Target, a phosphoglycerate mutase family protein from Alphaproteobacteria: MPLLIAMRHAKAVDRMQAEDDFDRGLTERGVADADRAAQAIEKAGLTVSHALVSPARRTRETWKRISASVGEPRVNDPMALYHASPDMLERAIAEQLEDGAEAIMLVGHNPGIGALVHMLAVQAEAASDLPYGWPTSALAGFDVRIENKRPVATKRILYFNPKAD

Starting design, a 73-residue minibinder: GDKKVTDNLDEFLEVLYYFPIELGLTARDVREAAEAFRKDGTPETREKLADAIENFEDYIKENLILPEQARRL

Predicted structure:
Amino acid sequence: MPLLIAMRHAKAVDRMQAEDDFDRGLTERGVADADRAAQAIEKAGLTVSHALVSPARRTRETWKRISASVGEPRVNDPMALYHASPDMLERAIAEQLEDGAEAIMLVGHNPGIGALVHMLAVQAEAASDLPYGWPTSALAGFDVRIENKRPVATKRILYFNPKAD
Amino acid sequence: GDKKVTDNLDEFLEVLYYFPIELGLTARDVREAAEAFRKDGTPETREKLADAIENFEDYIKENLILPEQARRL
């Protein structure tokens, strides 16, 4: 059963502290939370073969803290992932699954990440203990399959939220 | 027609559809945490309320990009 880990980037500096949204980098708290997220994946014994990472600075910096802990996967970082809608994220995941990816990690932005995670969690009957709004650095892992060119979750296998610790 | 222009519009409209939904979800987290704090004002319920408020604020700040996306159309 293919694995999907979906993560919202870690806490970034305010928009006023950067020249534009694309170049907002992580705060010190964001770096610490990303390291804790990496530890949570490592503790679960999970590795990934493919990564879908938004090219924004905050998503790339989040990924930089995690990549060694999950096996240094092949990274795709197309501009389409920058503030992608949930439909765009689903298409990107399905494309990787159709190409034979067995374990995918996605690092992206709300609202797309939040909407995607909630949809998958409902499908897996595992939404009841999740926050309604998806926080920075939070991630969820799911067993998924392709159905009608969409990822469909069958089980939630991981949940990490730095604000719940 | 120009499929790239149409794809950009469809993507923008989908983001616009989900933005208020997700913002409302963060506001719901704040309301529920506030109710829990009011009922039982422990350090734990206080911290959960503060975290919910922070997430609501972060969500607003992150999603101020919508006007810039609209200008590309």

Binder helix 1 lies along a largely uncharged stretch of the target that includes Ser85, Pro86, Pro111 and Tyr132. Helix 2 faces a charged region around target Arg8, Lys11, Asp21 and Arg58. All structures and binding effects here, however plausible, are computed rather than measured.

## Leu66Ile

Let's talk about Leu66Ile. It is predicted to hurt binding, so the starting design remains the current lead. Binder Leu66 has no stable target contact, and the candidate cannot be placed reliably, so contacts do not explain the loss. A beta-branched side chain may suit helix 2 less well.

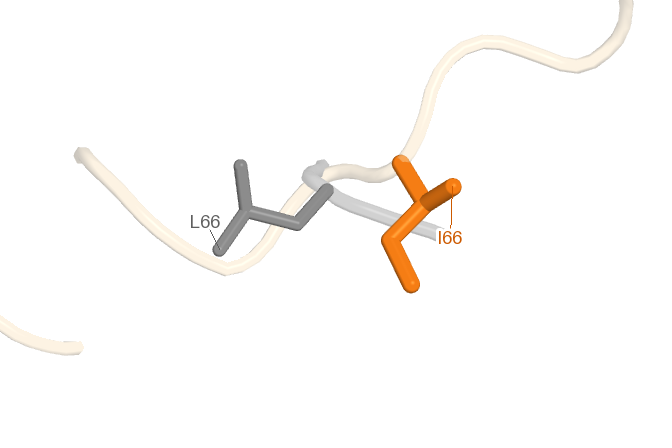
Leu66Ile overlaid on the earlier pose, old side chain gray and new orange, with no target residue (otherwise blue) near enough to draw. In every panel, a dashed line is a polar contact in that particular model; the description keeps to bonds found in a majority of the models.

## Glu14Lys and Tyr18Val

Per the model, Glu14Lys with Tyr18Val moves binding downward, and both are dropped. In helix 1, Glu14 hydrogen-bonds to target Ser85 and the Asp87 backbone, while binder Tyr18 rests on target Pro86, Pro111 and Ala115. Valine may be too small to cover that nonpolar patch, but the candidate's pose is uncertain and neither mutation is tested alone.

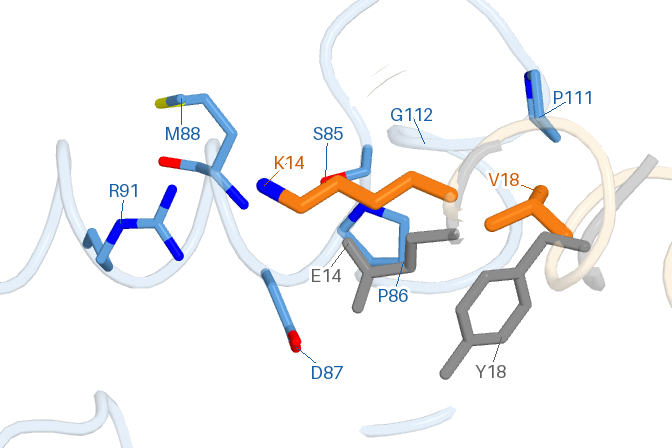
Glu14Lys and Tyr18Val overlaid on the earlier pose, near target Ser85, Pro86, Asp87 and Pro111.

## Tyr59Glu and Ile65Tyr

Consider Tyr59Glu with Ile65Tyr. Predicted affinity rises sharply, and this candidate becomes the current lead. In helix 2, Tyr59 lies against target Asn110 and Pro111; glutamate instead forms a salt bridge with target Arg8 and a hydrogen bond to Asn110. Binder Tyr65 keeps isoleucine's contact with target Asp21 but loses His83. Helix 1 adjusts too, as its Phe19 meets target Pro111. Pairing an acid with Arg8 is a plausible source of the gain, though the mutations' effects cannot be separated.

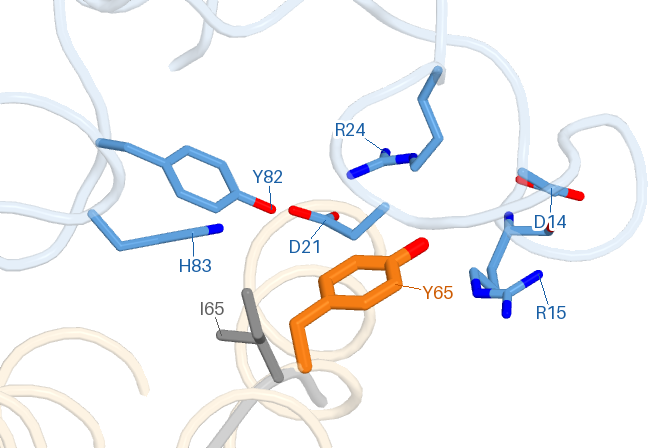
Ile65Tyr beside target Asp21, Tyr82 and His83.

## Asn55Gln and Tyr65Lys

Let's look at Asn55Gln with Tyr65Lys. The pair is expected to hurt binding badly and is discarded. In helix 2, Gln55 still touches target Pro135 but loses asparagine's hydrogen bond to target Lys163, perhaps because the longer side chain misplaces the amide. Binder Lys65 keeps target Asp21 and adds His83, while bringing positive charge near a basic region. Either mutation could be responsible.

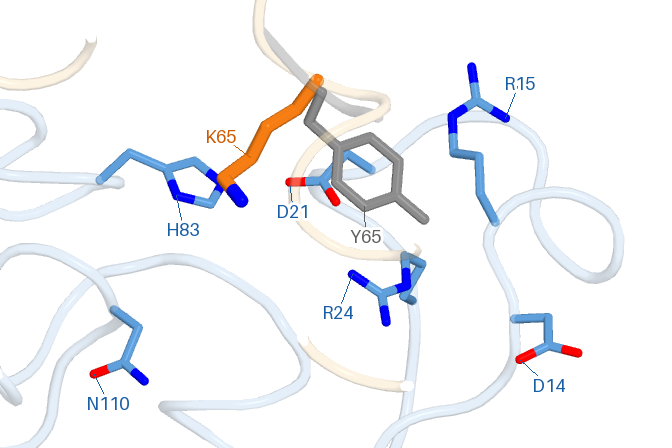
Tyr65Lys beside target Asp21, Arg24 and His83.

## Thr26Ser

In the model, Thr26Ser moves binding neither up nor down, so threonine stays. Without its methyl group, this helix 1 residue only grazes target Gly133, suggesting that the packing there matters little. Binder Glu62 also loses its salt bridge to target Arg8, without evident cost.

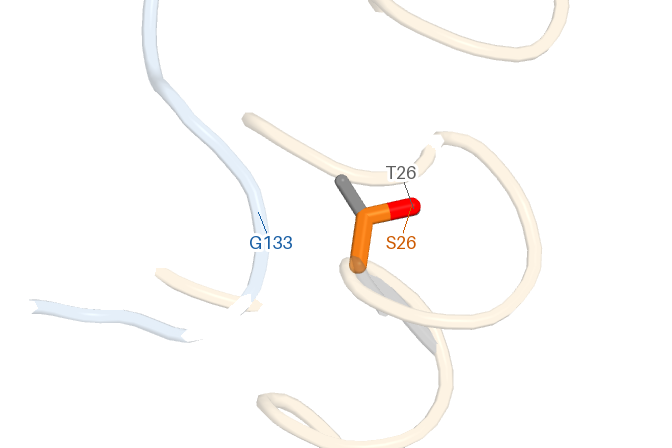
Thr26Ser next to target Gly133.

## Phe19Tyr and Tyr65Val

Consider Phe19Tyr with Tyr65Val. Computed affinity is about level with the current lead, which stands. Binder Tyr19 preserves the ring's contact with target Pro111 and adds a hydrogen bond to target His83. Binder Val65 touches His83 as well as target Asp21. These additions may be offset by packing lost at binder Val15 and Thr26.

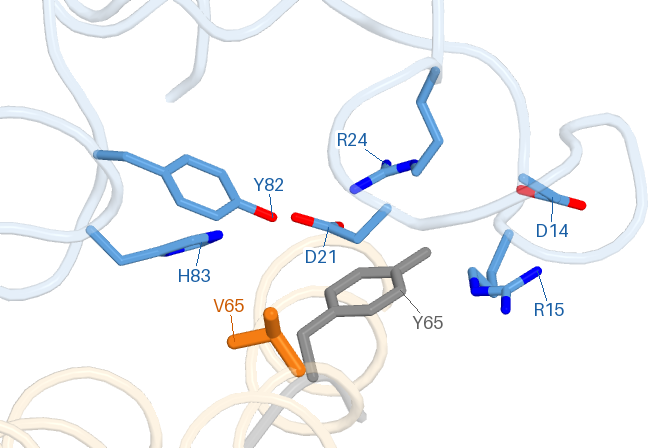
Tyr65Val near target Asp21, Tyr82 and His83.

## Glu68Asp

Let's talk about Glu68Asp. It leaves predicted binding essentially unchanged and is not kept. Either acid at this spot late in helix 2 forms a salt bridge with target Arg15, so the shorter reach appears sufficient.

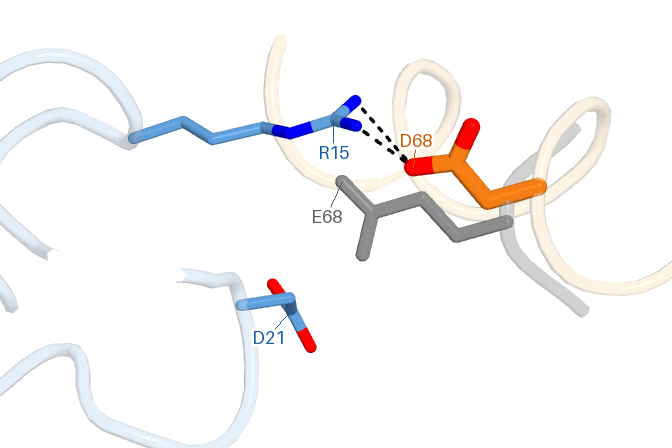
Glu68Asp with target Arg15 and Asp21.

## Tyr18Phe

Per the model, binding after Tyr18Phe holds steady, and tyrosine stays. Phenylalanine covers the same target residues, Pro86, Pro111 and Ala115. The ring seems to do the work on this nonpolar patch, with little help from the hydroxyl.

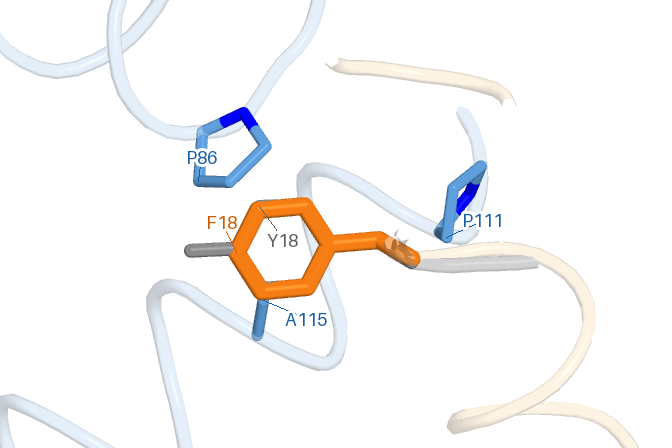
Tyr18Phe with target Pro86, Pro111 and Ala115.

## Glu11Ser and Glu32Val

Consider Glu11Ser with Glu32Val. Expected affinity is neither raised nor lowered, and the current lead stands. Early in helix 1, Ser11 gives up glutamate's hydrogen bonds to target Ser85 and its contact with Met88. Farther along, Val32 only brushes target Tyr132, to which glutamate hydrogen-bonds. These polar contacts may earn little because water competes for them.

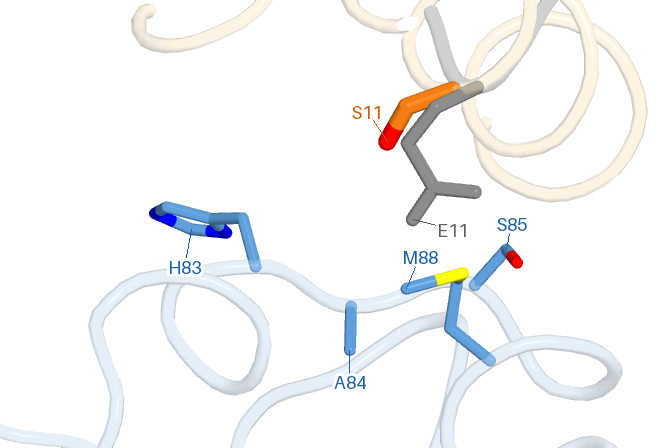
Glu11Ser near target Ser85 and Met88.

## Asp29Ala

Let's turn to Asp29Ala. It is predicted to help binding and joins the current lead. In helix 1, Asp29 touches target Pro131 and Tyr132 and hydrogen-bonds to the backbone of Tyr132 and Gly133. Alanine keeps only the packing against Tyr132, while binder Glu14 regains hydrogen bonds to target Ser85 and Asp87. Stripping water from aspartate may cost more than its bonds repay, and alanine also favors a helix.

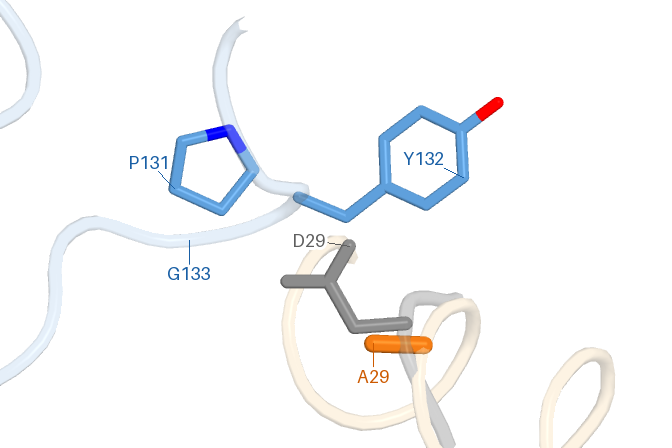
Asp29Ala beside target Pro131, Tyr132 and Gly133.

## Glu62Asp

Per the model, Glu62Asp moves binding upward, and it is carried forward. In helix 2, Glu62 forms salt bridges with target Arg8, Arg24 and Arg58 and touches His83. Aspartate retains just the bridges to Arg8 and Arg24, so contacts alone do not explain the gain. The shorter acid may lose less flexibility on binding.

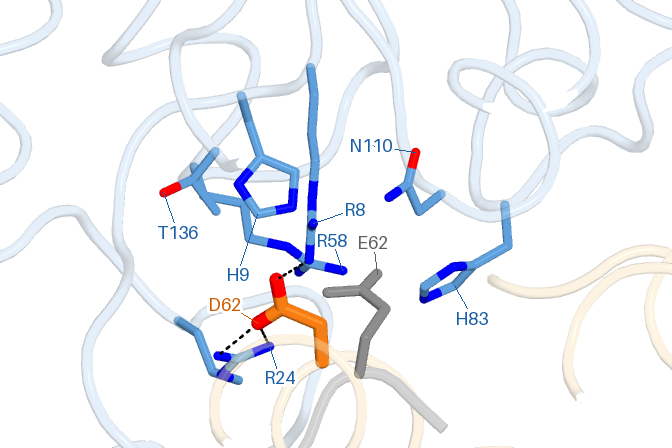
Glu62Asp among target Arg8, Arg24, Arg58 and His83.

## Asn55Tyr and Leu64Met

Consider Asn55Tyr with Leu64Met. Predicted affinity falls far below the current lead, and neither is kept. Binder Tyr55 still lies against target Pro135 and Lys163 but lacks asparagine's hydrogen bond to the lysine. Binder Leu64 only skims target Arg15, and methionine makes no lasting contact. The same hydrogen bond disappears in the Asn55Gln candidate, which points to position 55, although neither candidate isolates it.

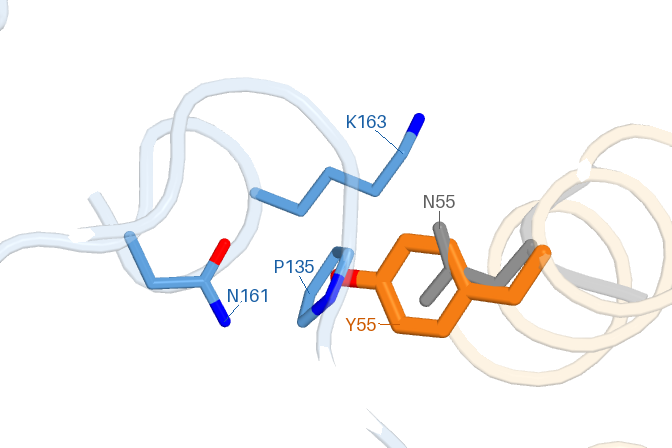
Asn55Tyr with target Pro135, Asn161 and Lys163.

## Glu11Asp

Let's talk about Glu11Asp. It makes no real difference to modelled binding, so glutamate stays. Both acids hydrogen-bond to target Ser85, touch Met88 and pair with Arg91, while sitting near the like-charged Asp87. Length seems unimportant here.

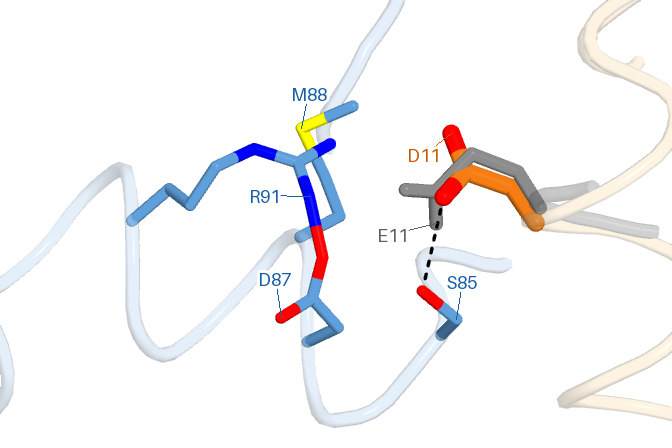
Glu11Asp with target Ser85, Asp87, Met88 and Arg91.

## Glu14Gln and Glu68Val

In the model, Glu14Gln with Glu68Val moves binding neither up nor down, and the current lead stands. Binder Gln14 keeps the hydrogen bond to target Ser85 but loses contact with Pro86 and Asp87. Relief of repulsion from Asp87 may balance that loss. Binder Glu68 now has only a faint contact with target Arg15, so valine forfeits little.

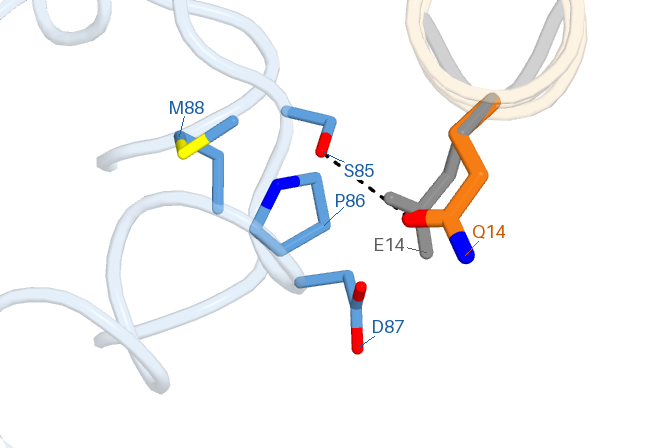
Glu14Gln near target Ser85, Pro86 and Asp87.

## Glu14Ala

Consider Glu14Ala. Computed affinity stays about the same, and the mutation is not adopted. Alanine scarcely reaches target Ser85, shedding both glutamate's hydrogen bonds and its repulsion from target Asp87. Glutamate's net contribution therefore looks small.

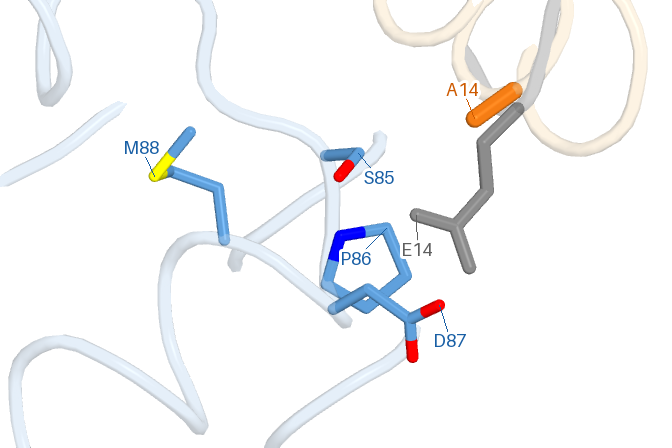
Glu14Ala near target Ser85, Pro86 and Asp87.

## Glu14Asp

Let's look at Glu14Asp. It is not expected to change binding, and glutamate remains. The binder's aspartate loses the hydrogen bonds and packing yet stays close to the negative charge of target Asp87. New contacts from binder Asp2 to target Arg15 and Asp21 might compensate, but the simpler reading is that position 14 contributes little.

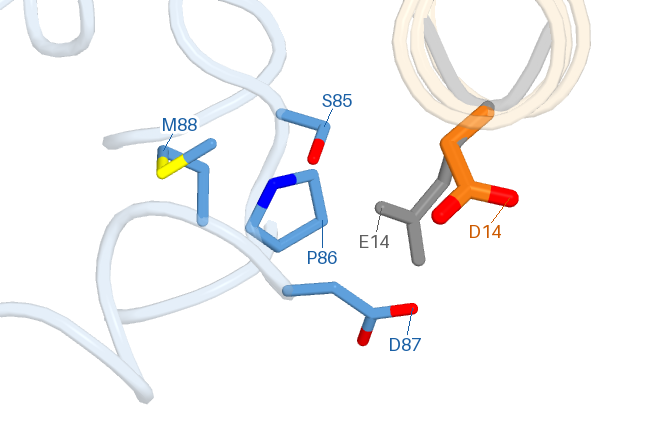
Glu14Asp near target Ser85, Pro86 and Asp87.

## What the predictions favor

The best design overall: GDKKVTDNLDEFLEVLYYFPIELGLTARAVREAAEAFRKDGTPETREKLADAIENFEDEIKDNLYLPEQARRL

It carries Asp29Ala, Tyr59Glu, Glu62Asp and Ile65Tyr. Its interface is modelled with confidence, and its predicted binding is far better than the starting design's.

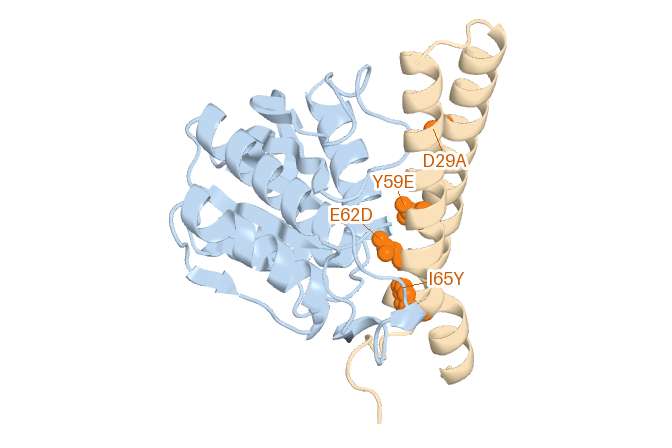
The final complex, target pale blue and binder pale orange, with side chains that differ from the start as orange spheres.

On binder helix 2, the predictions favor acids facing the target's basic residues: Glu59 at Arg8, the short Asp62 at Arg8 and Arg24, and the unvaried Glu54 and Asp58 at Lys11. Binder Asn55 appears worth keeping for its hydrogen bond to target Lys163. Binder Tyr65 sits against target Asp21 and His83, though valine is tolerated there alongside Phe19Tyr.

On helix 1, they favor an aromatic ring at position 18 over target Pro86, Pro111 and Ala115, and alanine rather than aspartate at 29 against target Tyr132. Binder positions 11, 14, 26 and 32, like 68 in helix 2, accept some change.

The predictions argue against Leu66Ile and, with the caution that they appear only in pairs, against larger residues at 55, valine at 18 and lysine at 14 or 65.